The site on this cyanobacterial DUF4253 domain-containing protein posed a mixed chemical problem: phenylalanines and valines lay among lysines, acids and polar loops. A binder had to cover the nonpolar surface without stripping water from charges and leaving them unpaired. The binder here was an antibody Fv, numbered sequentially along each chain.

Target sequence: MVQRIEEILGNTITEYTPNAIKFQGLSLATLEEIVKDGHTTTSASFNAAPSVGLFIEFGQRCQEKGLIVNFDGVAFTKTDNPDLVVDAITVIGVEDLDFVGEFVKFVWGCDELEINSQKLYAWWD

Starting design: VH: QVQLQQWGAGLLKPSETLSLTCAVYGGKFSGYYWSWIRQPPGKGLEWIGEILQGVSTNYNPSLKSRVTMSVDTSKNQFSLKVSSVTAADTAVYFCAREDWKQDRMDVWGKGTTVTVSS VL: QSVLTQPPSASGTPGQRVSISCSGSSSNIGSNTVWWYQQLPGTAPKLLIFQDDQRPSGVPDRFSGSKSGTSASLAISGLRSEDEADYYCAAWDSSLSAAVFGTGTKVTVL

Here is the predicted structure of the unmutated complex.
């Protein structure tokens, strides 16, 4: 199962620790696959970040508007079936200020927030 | 200067439920594994289980059917329940913190003695 | 029943070197990092070694750890009377999804 999650995460892997795999830039489709394969649940969450299920819901709204969304996070590898959580979200292509407002509401209470012409980004420590 | 303070009933009768609580002071509660370990008199250490809030809970397979751990993040506390106790559950019970980033269990409570009458 | 096996005792005179073995399996020491703990009588265990050979701040460098295959070892050099304690190895066991502790070694300083 750890070997399977490494295959799924692929080039998004940024770091290994003894008990975890860190990743950046994970697509919505891949996150949905990870839930379907049982490597996490929609209720899984880490620190003050939203649950995986809430990130998927917001990502689906981004995709419906033609925006690019990706996720950063951690896959804990103590067991053969890793537990994966999301700790950051990036949205690209936003031109609508109402959607910026939706993003800010979704990520309320994050530890880092970037809003600029290139991206919307939020991260939880 | 993270400190763990633990408490709970120290004297039980057979078939009762053991209930212990550990409070975290001087440090961050979220993002750590929180564990319970016990030590029967004159014997070695036995890991009971761990919880990482929002992610996973793991229990010692030999105890799994009788053990429940929970977290109260509003109080920075985590708890252990062991049901249907017998004299074999007599031990000193420790709570501990594990830092998953460095893979180290470095902060321990001072222990709570639990005696199950025969 | 899956525990890490240690000798029940070890001894030395002040200034000598004492080594404690810890024998495990591929599912624990062979796949996961090793911890070592010192337990003085009536106290909680104190972490001496993590990640096989790393010392926490405040642990003297006369404590050293090593690992080969499915076995680990703790060495205490320059043995002192305050080193008289119980010592436990520990590791995660991937097949059990549980941490396992060694059987413990009582170190006596003669």
């Amino acid at each position: 199962m750890v070997q399977r999650i490494e295959e799924i995460l692929g080039n998004t892997i940024t770091e290994y620790t003894p008990n975890a795999i860190k990743f950046q830039g994970l697509s919505l489709a891949t996150l949905e696959e990870i839930v379907k394969d049982g490597h996490t649940t929609t209720s899984a969450s880490f620190n003050a970040a939203p649950s995986v299920g809430l990130f998927i819901e917001f990502g689906q709204r981004c995709q419906e508007k033609g925006l690019i969304v990706n996720f950063d996070g951690v896959a804990f590898t103590k067991t053969d079936n890793p537990d994966l959580v999301v700790d950051a979200i990036t949205v690209i292509g936003v031109e609508d200020l109402d959607f910026v407002g939706e993003f800010v509401k979704f990520v309320w209470g994050c530890d880092e927030l970037e809003i600029n012409s290139q991206k919307l980004y939020a991260w939880w420590d | 200067q993270v400190q763990l303070q633990q408490w709970g009933a120290g004297l039980l009768k057979p078939s009762e439920t053991l209930s212990l609580t550990c409070a975290v002071y001087g440090g961050k509660f979220s993002g750590y594994y929180w564990s319970w370990i016990r030590q029967p008199p004159g014997k070695g250490l036995e890991w009971i289980g761990e919880i990482l809030q929002g992610v996973s809970t793991n229990y010692n397979p030999s105890l799994k059917s009788r053990v429940t751990m929970s977290v109260d993040t509003s109080k920075n506390q985590f708890s252990l329940k062991v049901s249907s106790v017998t004299a074999a559950d007599t031990a000193v019970y420790f709570c501990a913190r594990e830092d998953w980033k460095q893979d180290r269990m470095d902060v321990w409570g001072k222990g709570t003695t639990v005696t199950v009458s025969s | 029943q899956s525990v890490l096996t240690q000798p029940p005792s070890a001894s030395g005179t002040p200034g000598q070197r004492v080594s404690i073995s810890c024998s495990g399996s591929s599912s624990n020491i062979g796949s996961n990092t090793v911890w070592w703990y010192q337990q003085l009588p009536g106290t909680a265990p104190k972490l001496l070694i993590f990640q096989d050979d790393q010392r926490p701040s405040g642990v003297p460098d006369r404590f050293s750890g090593s690992k080969s295959g499915t076995s680990a070892s703790l060495a205490i050099s320059g043995l002192r009377s305050e080193d008289e304690a119980d010592y436990y190895c520990a590791a995660w066991d991937s097949s059990l999804s549980a941490a396992v502790f060694g059987t413990g070694t009582k170190v006596t300083v003669l």

Each mutant carried one substitution in the running best and was compared with it. All structures and binding outcomes were computational predictions, and none was measured.

The first substitution was light S97I, in CDR-L3, where the serine only grazed target Thr79. Predicted affinity increased, and the mutant became the running best. Isoleucine packed against Thr79, and elsewhere heavy Lys28 gained packing with target Asp125. The larger nonpolar side chain probably reached threonine surface that serine could not cover.

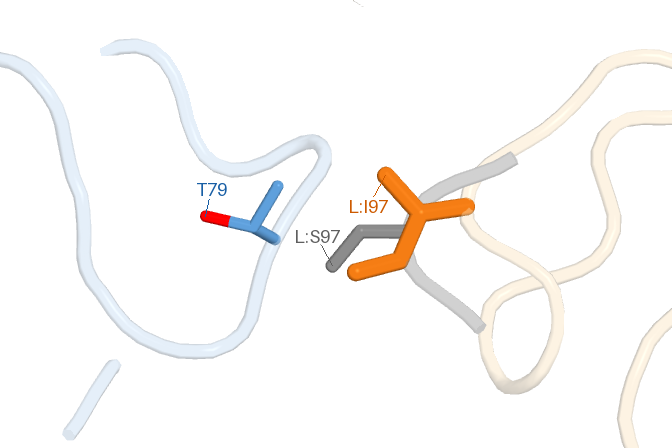
Light S97I is shown with target Thr79, with the old side chain in gray, the new one in orange and the target in blue. Throughout, dashed lines are the polar contacts of just the one model drawn; the text goes by what most predictions agree on, which may be fewer bonds.

Heavy V55I added a carbon to a CDR-H2 valine that lay against target Phe76 and Asp83. The mutant ranked worse. Isoleucine kept both contacts and reached target Val85, but heavy Leu52 lost its contact with target Phe46. The extra bulk may have disturbed the neighboring packing.

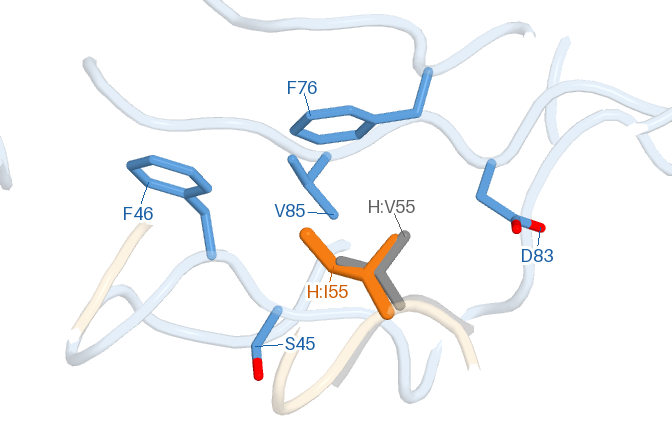
Heavy V55I is shown with target Phe46, Phe76, Asp83 and Val85.

In the same loop, heavy L52R replaced the leucine resting on target Phe46 and Phe76. Predicted affinity decreased sharply. The complex could not be modelled reliably, so the arginine's contacts were unknown. A long, charged side chain plausibly fitted this aromatic patch less well than leucine.

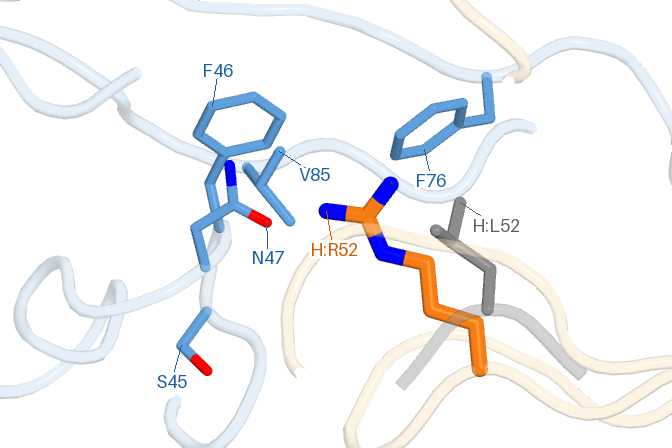
Heavy L52R is shown with target Phe46, Asn47 and Phe76.

Heavy Y33D put an acid in CDR-H1, in place of a tyrosine packed against target Lys78. It was predicted to be strongly deleterious, and no dependable binding arrangement emerged. Although aspartate can pair with lysine, it probably could not replace the broad surface of the ring.

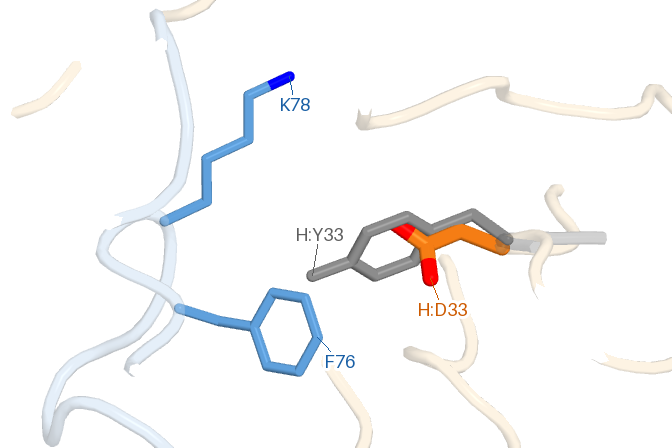
Heavy Y33D is shown with target Phe76 and Lys78.

Heavy Y33V exchanged the same ring beside target Lys78 for a small, branched hydrophobe. This mutant ranked far worse, and its placement on the target was uncertain. Together with the aspartate result, this suggested that the position needed tyrosine's reach or flat shape, and that nonpolar character alone was insufficient.

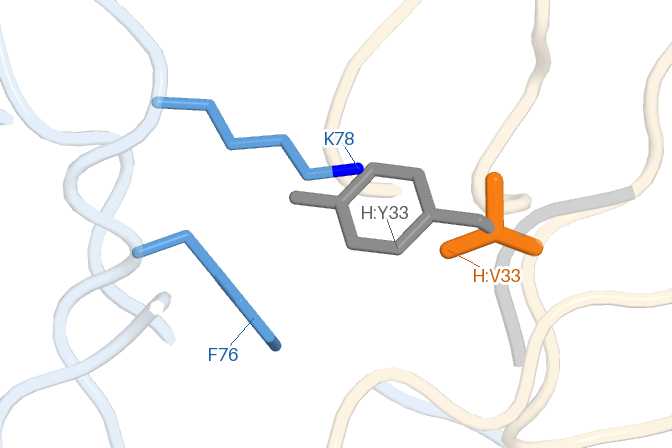
Heavy Y33V is shown with target Phe76 and Lys78.

Heavy V55R introduced a positive charge where valine touched target Phe76 and Asp83. A large decrease in predicted affinity followed, with no trustworthy model of the complex. As with isoleucine, the side chain may have been too large for the space, despite the acid nearby.

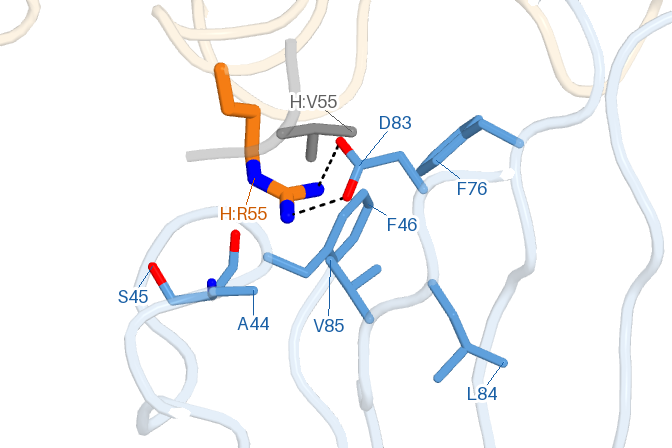
Heavy V55R is shown with target Phe46, Phe76, Asp83 and Val85.

Light W92Y changed a CDR-L3 tryptophan that packed against target Lys78 and hydrogen-bonded to its backbone. The mutant ranked far worse. Tyrosine preserved both interactions, so the local contacts did not explain the drop. Elsewhere, packing was lost between heavy Lys28 and target Asp125 and between heavy Leu52 and target Phe46, perhaps because the smaller ring let the antibody shift.

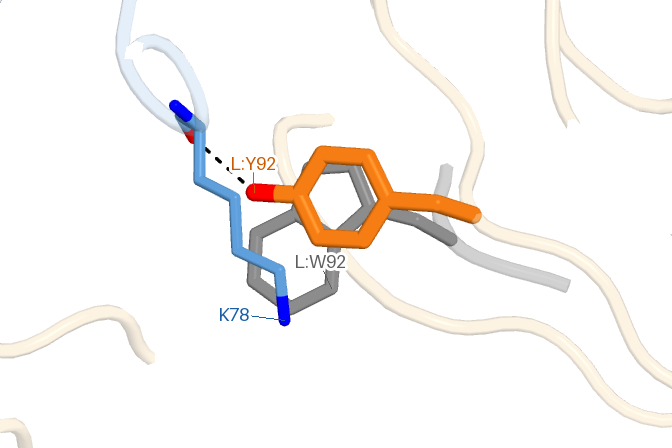
Light W92Y is shown with target Lys78.

In CDR-H3, heavy D103L replaced an aspartate that touched target Pro18 and hydrogen-bonded to target Asn19. The substitution was predicted to be neutral and was not kept. Leucine packed against both residues but gave up the hydrogen bond. Heavy Lys101 also came near the like charge of target Lys22, and heavy Lys28 lost its packing with target Asp125. The gains and losses may have cancelled.

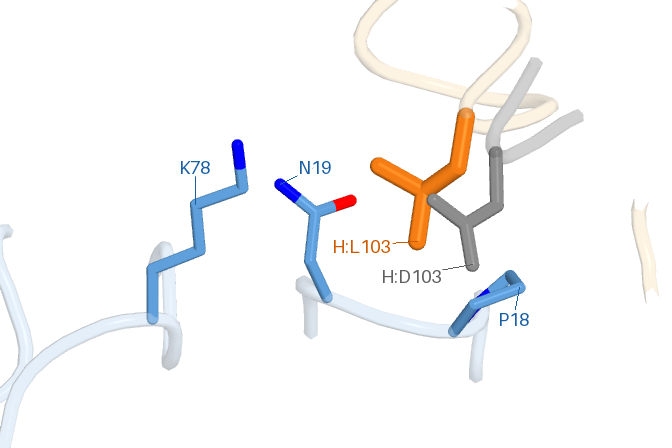
Heavy D103L is shown with target Pro18, Asn19 and Lys78.

Light W92E placed an acid where tryptophan held target Lys78 through packing and a backbone hydrogen bond. Predicted affinity decreased greatly. Glutamate formed a salt bridge with Lys78 but lost both original interactions. Since neither tyrosine nor glutamate served here, the large indole ring itself seemed to matter.

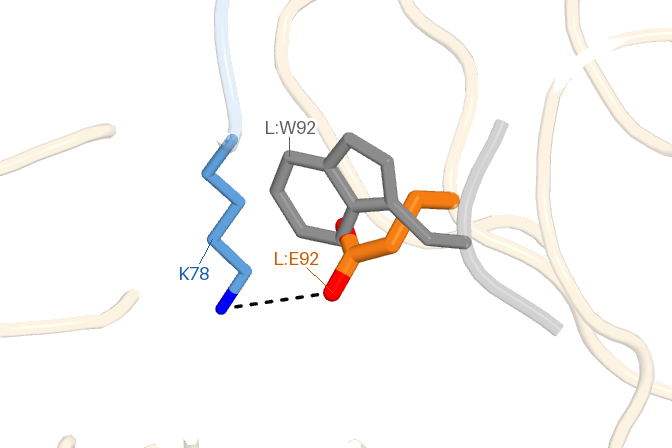
Light W92E is shown with target Lys78.

Heavy Q102E altered a CDR-H3 glutamine that had no persistent contact with the target. The mutant ranked better and became the running best, retaining light S97I. Glutamate made no lasting contact either, so direct interactions offered no explanation. Longer-range electrostatics or an effect on loop shape were possibilities.

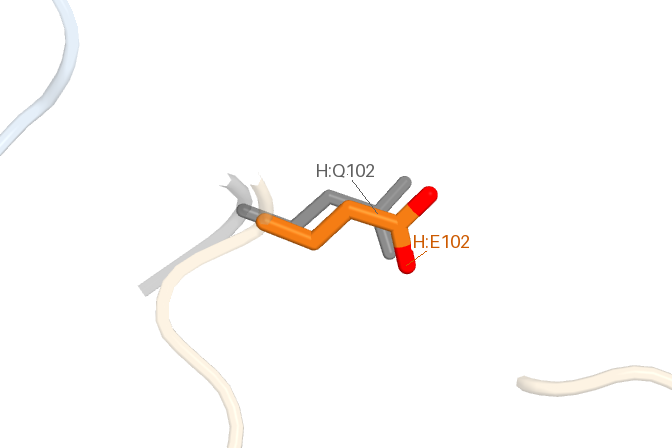
Heavy Q102E is shown with no target residue close enough to be drawn.

Next door, heavy K101E reversed the charge of a lysine that only brushed target Thr17 and Asp125. This was predicted to be beneficial and was carried forward. Glutamate packed against target Lys22 and formed a salt bridge with it. That pairing apparently outweighed the cost of sitting near another acid, target Glu15.

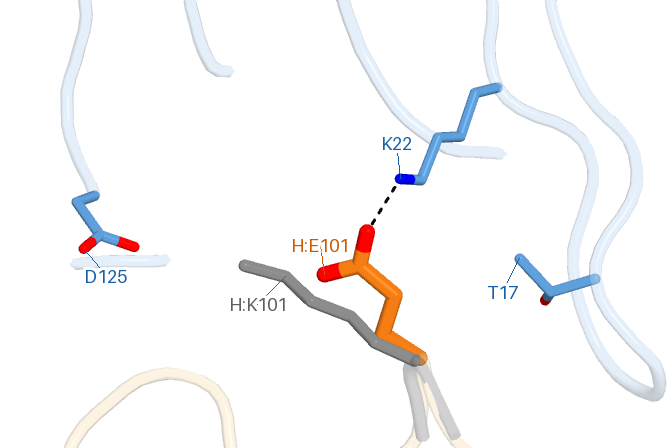
Heavy K101E is shown with target Thr17, Lys22 and Asp125.

Heavy L52V shortened the side chain lying on target Phe46 and Phe76. The mutant ranked far worse and gave no reliable bound structure. Valine was probably too short to span the two rings. With the arginine result, this pointed to a need for both leucine's size and its nonpolar character.

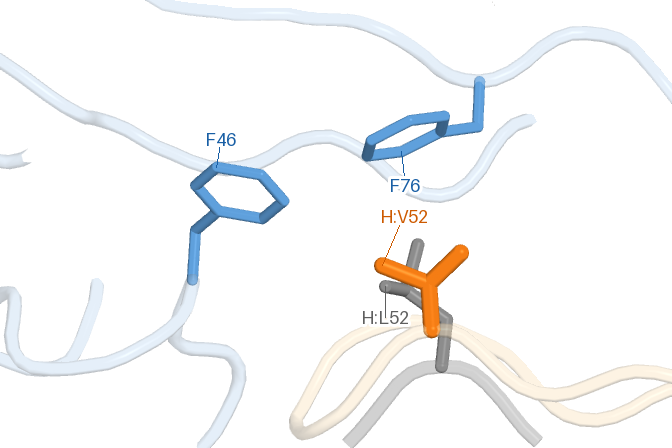
Heavy L52V is shown with target Phe46 and Phe76.

Heavy V55R was then made in the updated running best, where valine still contacted target Phe76 and Asp83. It was again predicted to be strongly deleterious. This time arginine could be placed, packing and forming a salt bridge with Asp83 but leaving Phe76. Hydrogen bonds appeared elsewhere, while heavy Lys28 lost those to target Asn47 and Asp125, and heavy Glu50 stopped packing against target Lys78. The new charge pair seemingly could not repay the lost aromatic contact and the rearrangement around a larger residue.

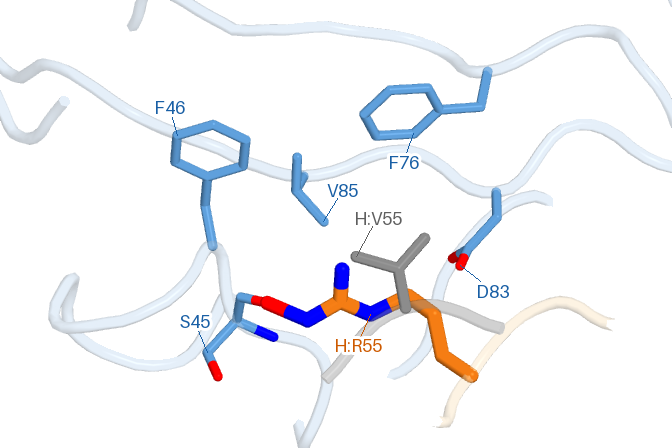
Heavy V55R is shown with target Ser45, Phe76 and Asp83.

Heavy W100R replaced the CDR-H3 tryptophan that covered target Ala20, Lys22, Phe46, Val74 and Phe76. Predicted affinity decreased steeply, and the binding mode was left unresolved. Arginine probably could not fill this broad, mostly nonpolar surface, and it would have brought a positive charge near Lys22.

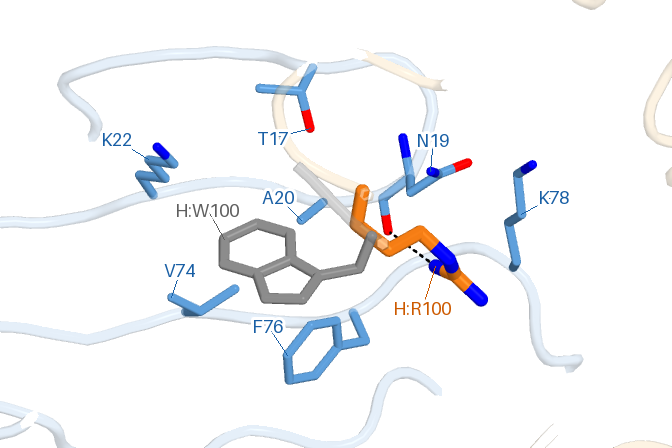
Heavy W100R is shown with target Ala20, Lys22, Val74 and Phe76.

Heavy E98R reversed a CDR-H3 charge that formed a salt bridge with target Lys78. The mutant ranked far worse. Arginine hydrogen-bonded to target Asn19 but sat close to the positive Lys78. Heavy Asp103 took up a salt bridge with that lysine, while heavy Tyr33 and Glu50 lost their packing against it. Repulsion and disrupted packing likely outweighed the new polar contacts.

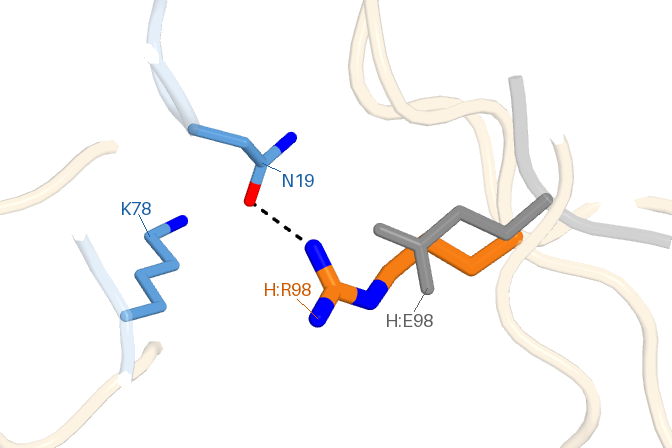
Heavy E98R is shown with target Asn19 and Lys78.

Heavy Y33D was also repeated in the updated running best, removing the ring that lay against target Lys78. Once more predicted affinity decreased sharply, and no convincing complex was obtained. The added CDR-H3 acids apparently did not make the tyrosine dispensable.

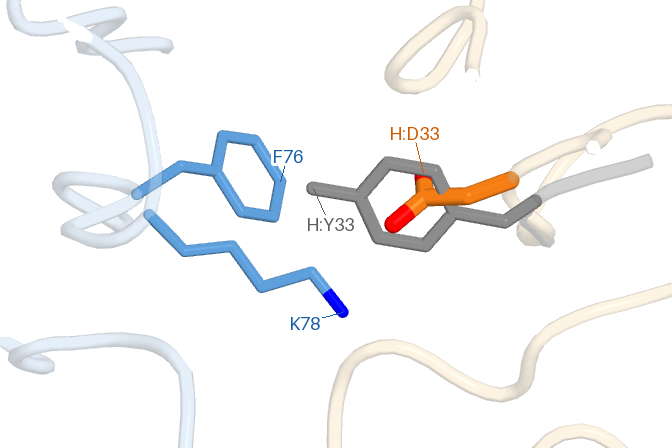
Heavy Y33D is shown with target Phe76 and Lys78.

The best design overall was light S97I + heavy Q102E + heavy K101E. It ranked far better than the start, and its interface was predicted with confidence.

Final design: VH: QVQLQQWGAGLLKPSETLSLTCAVYGGKFSGYYWSWIRQPPGKGLEWIGEILQGVSTNYNPSLKSRVTMSVDTSKNQFSLKVSSVTAADTAVYFCAREDWEEDRMDVWGKGTTVTVSS VL: QSVLTQPPSASGTPGQRVSISCSGSSSNIGSNTVWWYQQLPGTAPKLLIFQDDQRPSGVPDRFSGSKSGTSASLAISGLRSEDEADYYCAAWDSSLIAAVFGTGTKVTVL

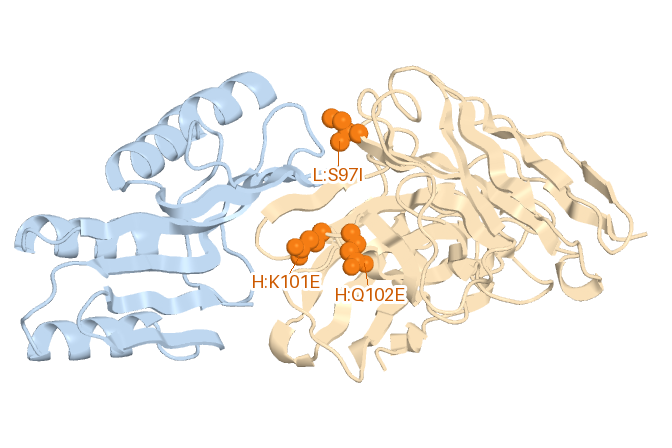
The whole final complex is shown with the target in pale blue, the binder in pale orange and the side chains that differ from the start as orange spheres.

The predictions favored closely fitted hydrophobes over the patch around target Phe46 and Phe76: tryptophan at heavy 100, leucine at heavy 52 and a compact valine at heavy 55. Around target Lys78 they favored both rings and acids, with heavy Tyr33 and light Trp92 supplying packing and heavy Glu98 a salt bridge. Heavy Glu50 also paired with that lysine, and heavy Lys28, Gly31 and Gly54 made polar contacts with target loops, but none of these was varied.

Predicted gains came from positions that had made little or no contact: a hydrophobe at light 97 against target Thr79, an acid at heavy 101 facing target Lys22 and, for unclear reasons, an acid at heavy 102. Heavy 103 tolerated either aspartate or leucine. The predictions disfavored arginine on the nonpolar patch or beside target Lys78, resizing the fitted side chains, and giving up established packing for a salt bridge.